The target was an HTH gntR-type domain-containing protein.

Target sequence: MVRVDPNSSVPPFEQVRTAYAERINDGTLPVGAKLPTVRKLAEDLGIAPNTVAKAYRELEEAGLIETRGRAGTFVSAVGDESRERARQAAADYAALTRKLGLGRDEAKAIVDAALG

Starting minibinder sequence: SDEEILAWVLRRLWKYVYGDLKRAIKKGASPEFLEMLRRNLSRISEMRKKPGKTRKDVLELVKSVRKDADGFPAVSPQLRDEIEDAIAIAESQ

Computed backbone of the complex, before any changes:
Amino acid sequence: MVRVDPNSSVPPFEQVRTAYAERINDGTLPVGAKLPTVRKLAEDLGIAPNTVAKAYRELEEAGLIETRGRAGTFVSAVGDESRERARQAAADYAALTRKLGLGRDEAKAIVDAALG
Amino acid sequence: SDEEILAWVLRRLWKYVYGDLKRAIKKGASPEFLEMLRRNLSRISEMRKKPGKTRKDVLELVKSVRKDADGFPAVSPQLRDEIEDAIAIAESQ
Repeated sequence: MVRVDPNSSVPPFEQVRTAYAERINDGTLPVGAKLPTVRKLAEDLGIAPNTVAKAYRELEEAGLIETRGRAGTFVSAVGDESRERARQAAADYAALTRKLGLGRDEAKAIVDAALG
Repeated sequence: SDEEILAWVLRRLWKYVYGDLKRAIKKGASPEFLEMLRRNLSRISEMRKKPGKTRKDVLELVKSVRKDADGFPAVSPQLRDEIEDAIAIAESQ
């Protein structure tokens, strides 16, 4: 459930954008999940509709959600495919490290080195 | 900025009206309903092109779209929701 902390130094629209981005990225909101209307979410969170619109616009610009004409606003498939490919690569790496007898700490260090 | 949000609102509203028009054509809707949808697509497109448009300009347009839509039960719930969203956004701030 997305919530806004009015006492945070982070602006409300950024809190909304980040919370949705995190849920999309971790699969809590799956590809094809429908987002609430701007009015509904604004009411639920106790914030201005313009603030929700700003968050939705930024999520759409980032490719995380898309407007499907009369059907509504949905979690986009594009970002999910990239993450699924990354998850699969990680699973393959984990399997390789087990086959080679590498410890968890060494396996992590190898990935850290590869990421720079 | 107001300009970015208003542009976003109009682009979304256009997509929803166009979605209803496509469905209405496929279903053989009345000429009156088709004309209402086409007229409002044109009005939205003209507002999108208008330099210096204000929140008041957009709000007036969307309220007129709502009035037209109220006359046609065939307007989708999704378009009705988007109309109300557009009004709420233009009124906020």

All structures and binding outcomes described here are predictions, with no experimental measurements behind them.

The first design, R55T, was predicted to bind more tightly than the starting sequence and became the reference, the best design so far and the basis for further substitutions. Arg55, in binder helix 3, had hydrogen-bonded to target Asn50. The shorter threonine made no persistent contact, but binder Gln93 gained a hydrogen bond to Asn50, suggesting that removing the long arginine made room for another partner.

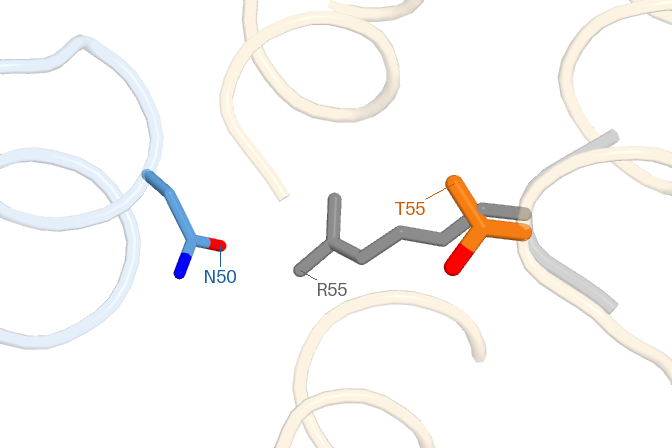
R55T beside target Asn50, with the old side chain in gray, the new one in orange and the target in blue. Only one of the repeated predictions is pictured each time, with dashes for its possible hydrogen bonds; the description keeps to bonds found in a majority of the models.

D85L was predicted to destabilize the complex severely and was discarded. Asp85, in binder helix 4, had packed against target Thr37 and Val38, hydrogen-bonded to the backbone of Val38 and Arg39, and formed a salt bridge with Arg39. Leucine can supply neither polar interaction, which probably explains why no reliable binding arrangement emerged.

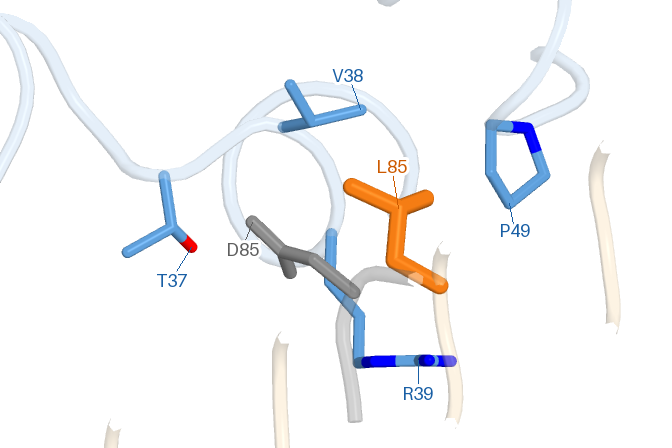
D85L with target Thr37, Val38, Arg39 and Pro49.

The E4D/I89T design was predicted to bind far more weakly than the reference and was not kept. In binder helix 1, Asp4 lost the salt bridge from Glu4 to target Arg57. In helix 4, Ile89 had covered target Val38, Pro49 and Ala53, whereas the smaller, polar threonine lay against Asn50. New interactions, including a salt bridge from binder Arg11 to target Glu60, apparently did not compensate.

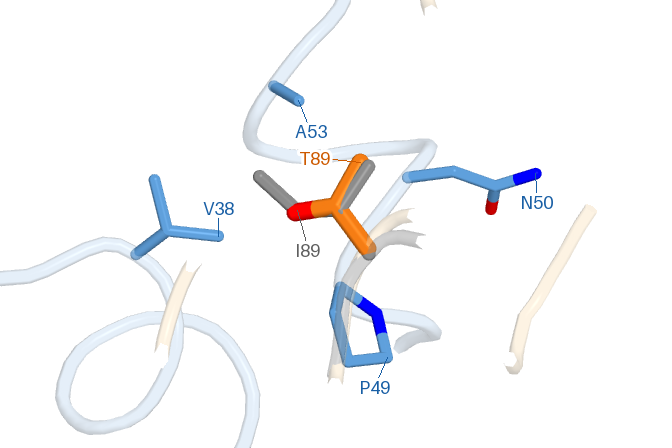
I89T with target Val38, Pro49, Asn50 and Ala53.

Combining D81N/A88Y in helix 4 was predicted to be strongly deleterious, and the reference stood. Binder Asp81 had touched target Thr37 and paired with Arg39, while binder Ala88 had fitted against target Arg39 and Pro49. The variant could not be placed with confidence; lost charge, crowding by tyrosine or both may have been responsible.

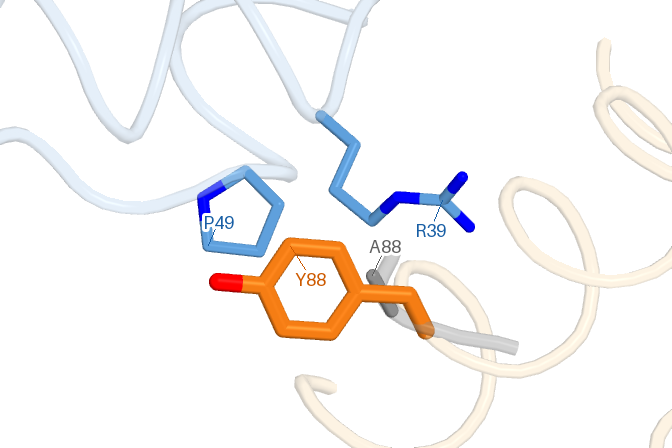
A88Y with target Arg39 and Pro49.

R11M/R23Y/K53P was predicted to stabilize the complex, and all three substitutions were carried forward. Arg23, in binder helix 1, had held its positive charge close to target Arg70. Tyrosine preserved the packing without that repulsion, a plausible but unisolated source of the gain. Binder position 11 only grazed target Glu60 before and after, and loop position 53 made no lasting contact. Elsewhere, binder Arg12 gained packing against target Thr67, while binder Tyr16 lost it against Arg70.

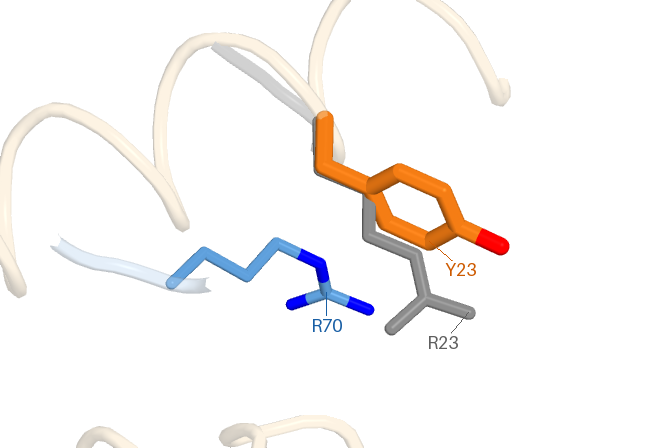
R23Y with target Arg70.

Tighter binding was predicted for Y16F/E82D, which became the new reference. In binder helix 1, Phe16 retained the ring's contacts with target Thr67, Gly69 and Gly72 and added Arg70, while binder Gln78 gained contact with target Ala71. Losing the hydroxyl may have let the ring settle against this glycine-rich turn. Binder position 82 had no stable contact in either form, although an indirect contribution remained possible.

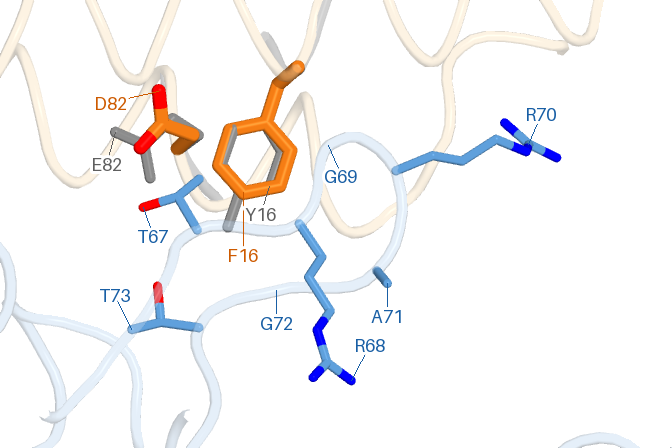
Y16F/E82D with the target segment from Thr67 to Thr73.

K15R/D85V was predicted to be highly deleterious and was set aside. Lys15, in binder helix 1, had formed a salt bridge with target Glu60 and rested against Thr67. No dependable model of the new interface was obtained. Arginine conserved the charge, whereas valine removed the binder's Asp85 carboxylate, making it the likelier cause in light of D85L.

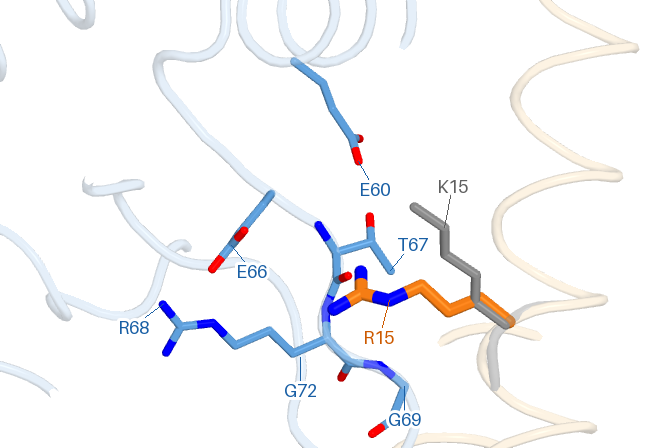
K15R overlaid on the earlier design's pose, with target Glu60, Glu66, Thr67, Arg68, Gly69 and Gly72.

For D2S/E84Q/I89L, much weaker binding was predicted, leaving the reference unchanged. Binder Asp2 had only brushed target Asn50, Glu84 had lain against target Arg39, and Ile89 had occupied the target's nonpolar patch. The variant's placement was uncertain. Less negative charge near Arg39 or a poorer fit of the differently branched leucine could have contributed.

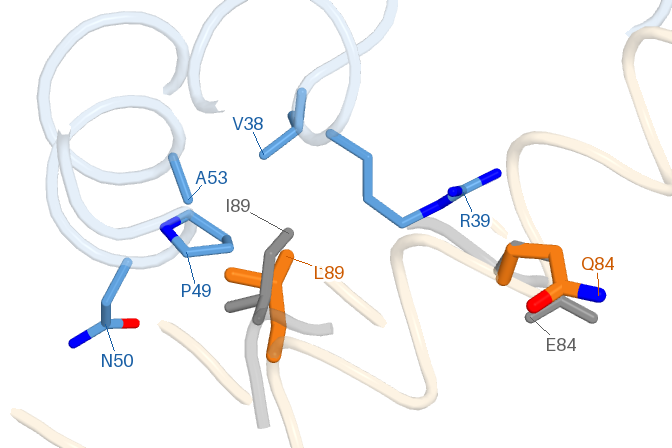
E84Q/I89L with target Val38, Arg39, Pro49, Asn50 and Ala53.

The E4I/D81L pair was predicted to destabilize the complex greatly and was dropped. Binder Glu4 and Asp81 had formed salt bridges with target Arg57 and Arg39, respectively. The hydrophobic replacements could balance neither charge, which may be why no well-defined complex resulted.

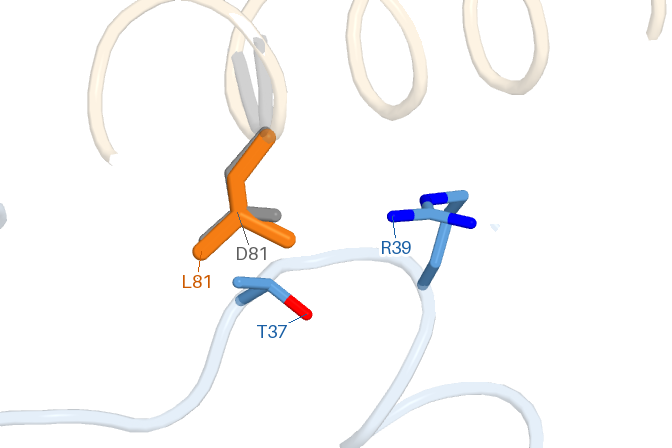
D81L overlaid on the earlier design's pose, with target Thr37 and Arg39.

E4F/F16A/D85I was predicted to bind far more weakly and was not retained. Binder Phe4 lost contact with target Arg57, Ala16 scarcely reached target Gly69 and Arg70, and Ile85 kept only packing against target Val38. The binder shifted, gaining some helix 1 contacts but losing packing by Gln78 and Ala88 in helix 4. With several anchors altered together, the loss could not be apportioned.

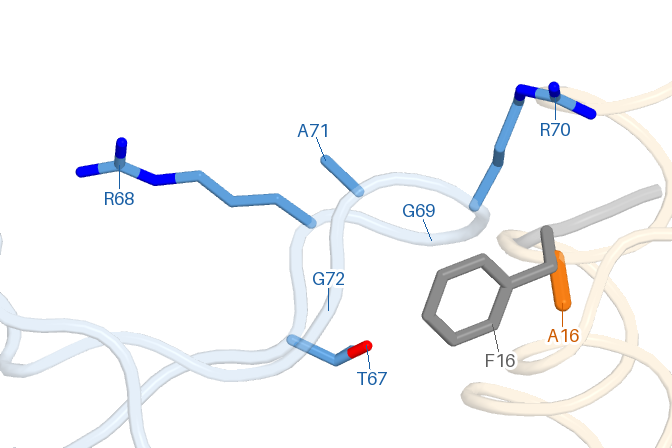
F16A with the target segment from Thr67 to Gly72.

A strongly deleterious effect was predicted for E4L/Y23E/D81E, so the reference was kept. Binder Leu4 and Glu81 still touched target Arg57 and Thr37, respectively, but the salt bridges to Arg57 and Arg39 were gone. Binder Glu23 packed against target Arg70 without forming one. The behavior of Glu81 suggested that pairing with Arg39 depended on side-chain length as well as charge.

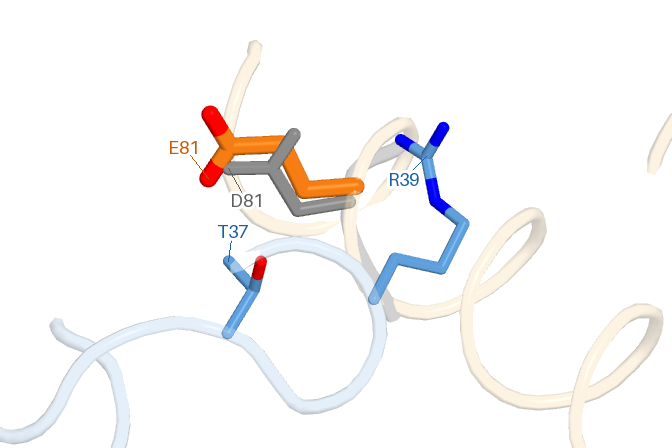
D81E with target Thr37 and Arg39.

F16Y/T55R, which restored two starting residues, was predicted to bind more weakly and was not adopted. Binder Tyr16 gained a hydrogen bond to target Thr73, and binder Arg55 regained one to target Asn50. However, the ring lost its packing against target Arg70, as did binder Gln78 against target Ala71. The added hydrogen bonds appeared insufficient to offset these losses.

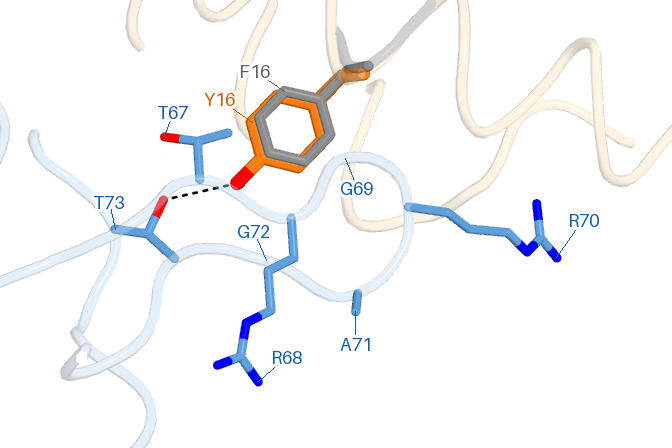
F16Y with the target segment from Thr67 to Thr73.

On its own, E4D was predicted to be roughly neutral, and the reference retained Glu4. The shorter aspartate hardly reached target Arg57, so that salt bridge seemed dispensable. By inference, I89T was the more likely liability in E4D/I89T, although that design had a different background.

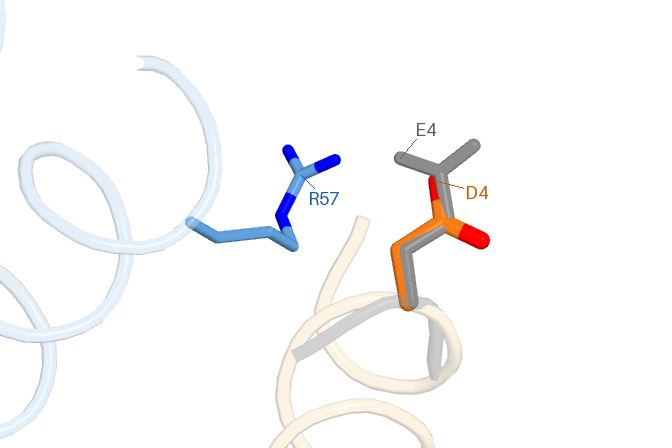
E4D with target Arg57.

R12K/D81I was predicted to destabilize the complex markedly and was discarded. In binder helix 1, Lys12 kept the arginine's hydrogen bond to target Thr73 and exchanged packing for a hydrogen bond at Thr67. Binder Ile81 still touched target Thr37 but could not pair with Arg39, and binder Asp85 lost its Thr37 contact. The disruption around Arg39 seemed the likelier cause.

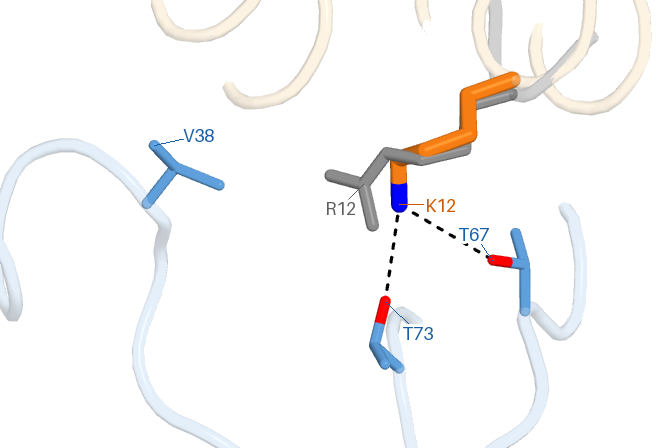
R12K with target Val38, Thr67 and Thr73.

Far weaker binding was predicted for R12N/S92T/Q93W, and the reference stood. Binder Asn12 hydrogen-bonded to target Thr67 instead of Thr73. At the binder's C-terminus, Thr92 and Trp93 both lay against target Asn50, but the hydrogen bonds made to it by Ser92 and Gln93 disappeared, along with the serine's packing against target Pro49. Added bulk may have been a poor substitute for these polar contacts.

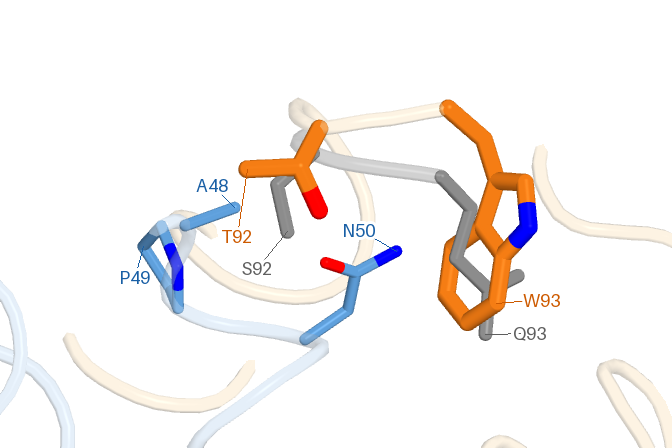
S92T/Q93W with target Ala48, Pro49 and Asn50.

The D2H/D81Q/I89T design was predicted to be severely deleterious and was not kept. Its interface could not be modelled reliably. Binder Asp2 had been peripheral, so the more plausible causes were neutralizing Asp81 opposite target Arg39 and placing threonine at the target's nonpolar patch.

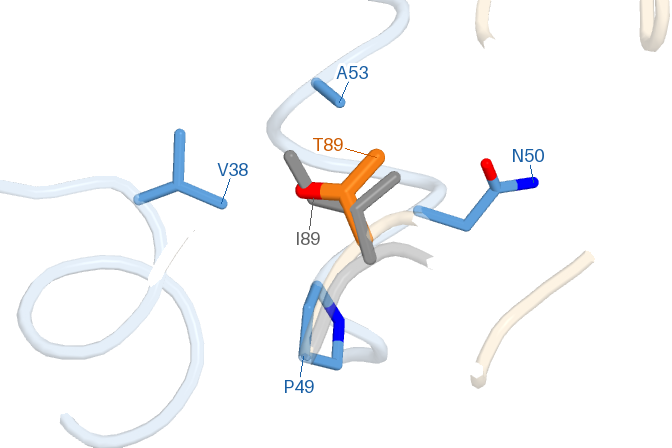
I89T overlaid on the earlier design's pose, with target Val38, Pro49, Asn50 and Ala53.

The best design overall carried R11M/Y16F/R23Y/K53P/R55T/E82D. It had a confidently modelled interface and was predicted to bind far more tightly than the starting minibinder.

Final sequence: SDEEILAWVLMRLWKFVYGDLKYAIKKGASPEFLEMLRRNLSRISEMRKKPGPTTKDVLELVKSVRKDADGFPAVSPQLRDDIEDAIAIAESQ

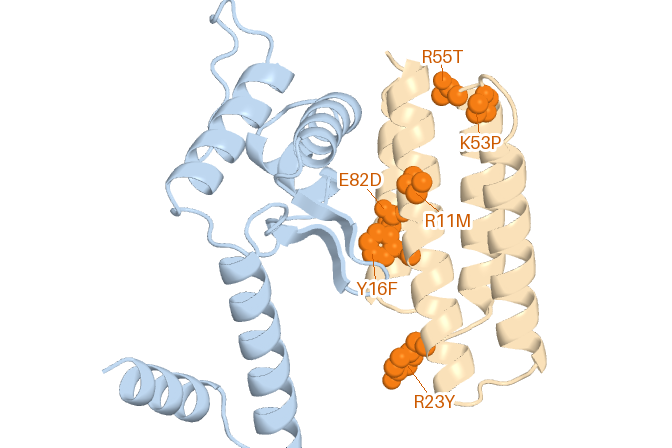
The final complex, with the target in pale blue, the binder in pale orange and side chains that differ from the start as orange spheres.

In binder helix 4, the predictions favored aspartates at positions 81 and 85 facing target Arg39, and isoleucine at 89 over target Val38, Pro49 and Ala53. Every design altering these residues was predicted to bind far more weakly, even with conservative replacements, although only Asp85 was changed alone. More tentatively, they favored a small residue at 88 and hydrogen-bonding residues at 92 and 93 beside target Asn50.

In binder helix 1, the predictions favored phenylalanine at 16 and tyrosine at 23 against the target's Arg70 turn. Binder Arg12 and Lys15 supplied polar contacts, and Trp8, never varied, packed against target Ala53, Tyr56 and Arg57, while position 4 tolerated a shorter acid. The features to avoid appeared to be arginine at binder position 55, positive charge beside target Arg70, and above all the loss of either aspartate facing target Arg39.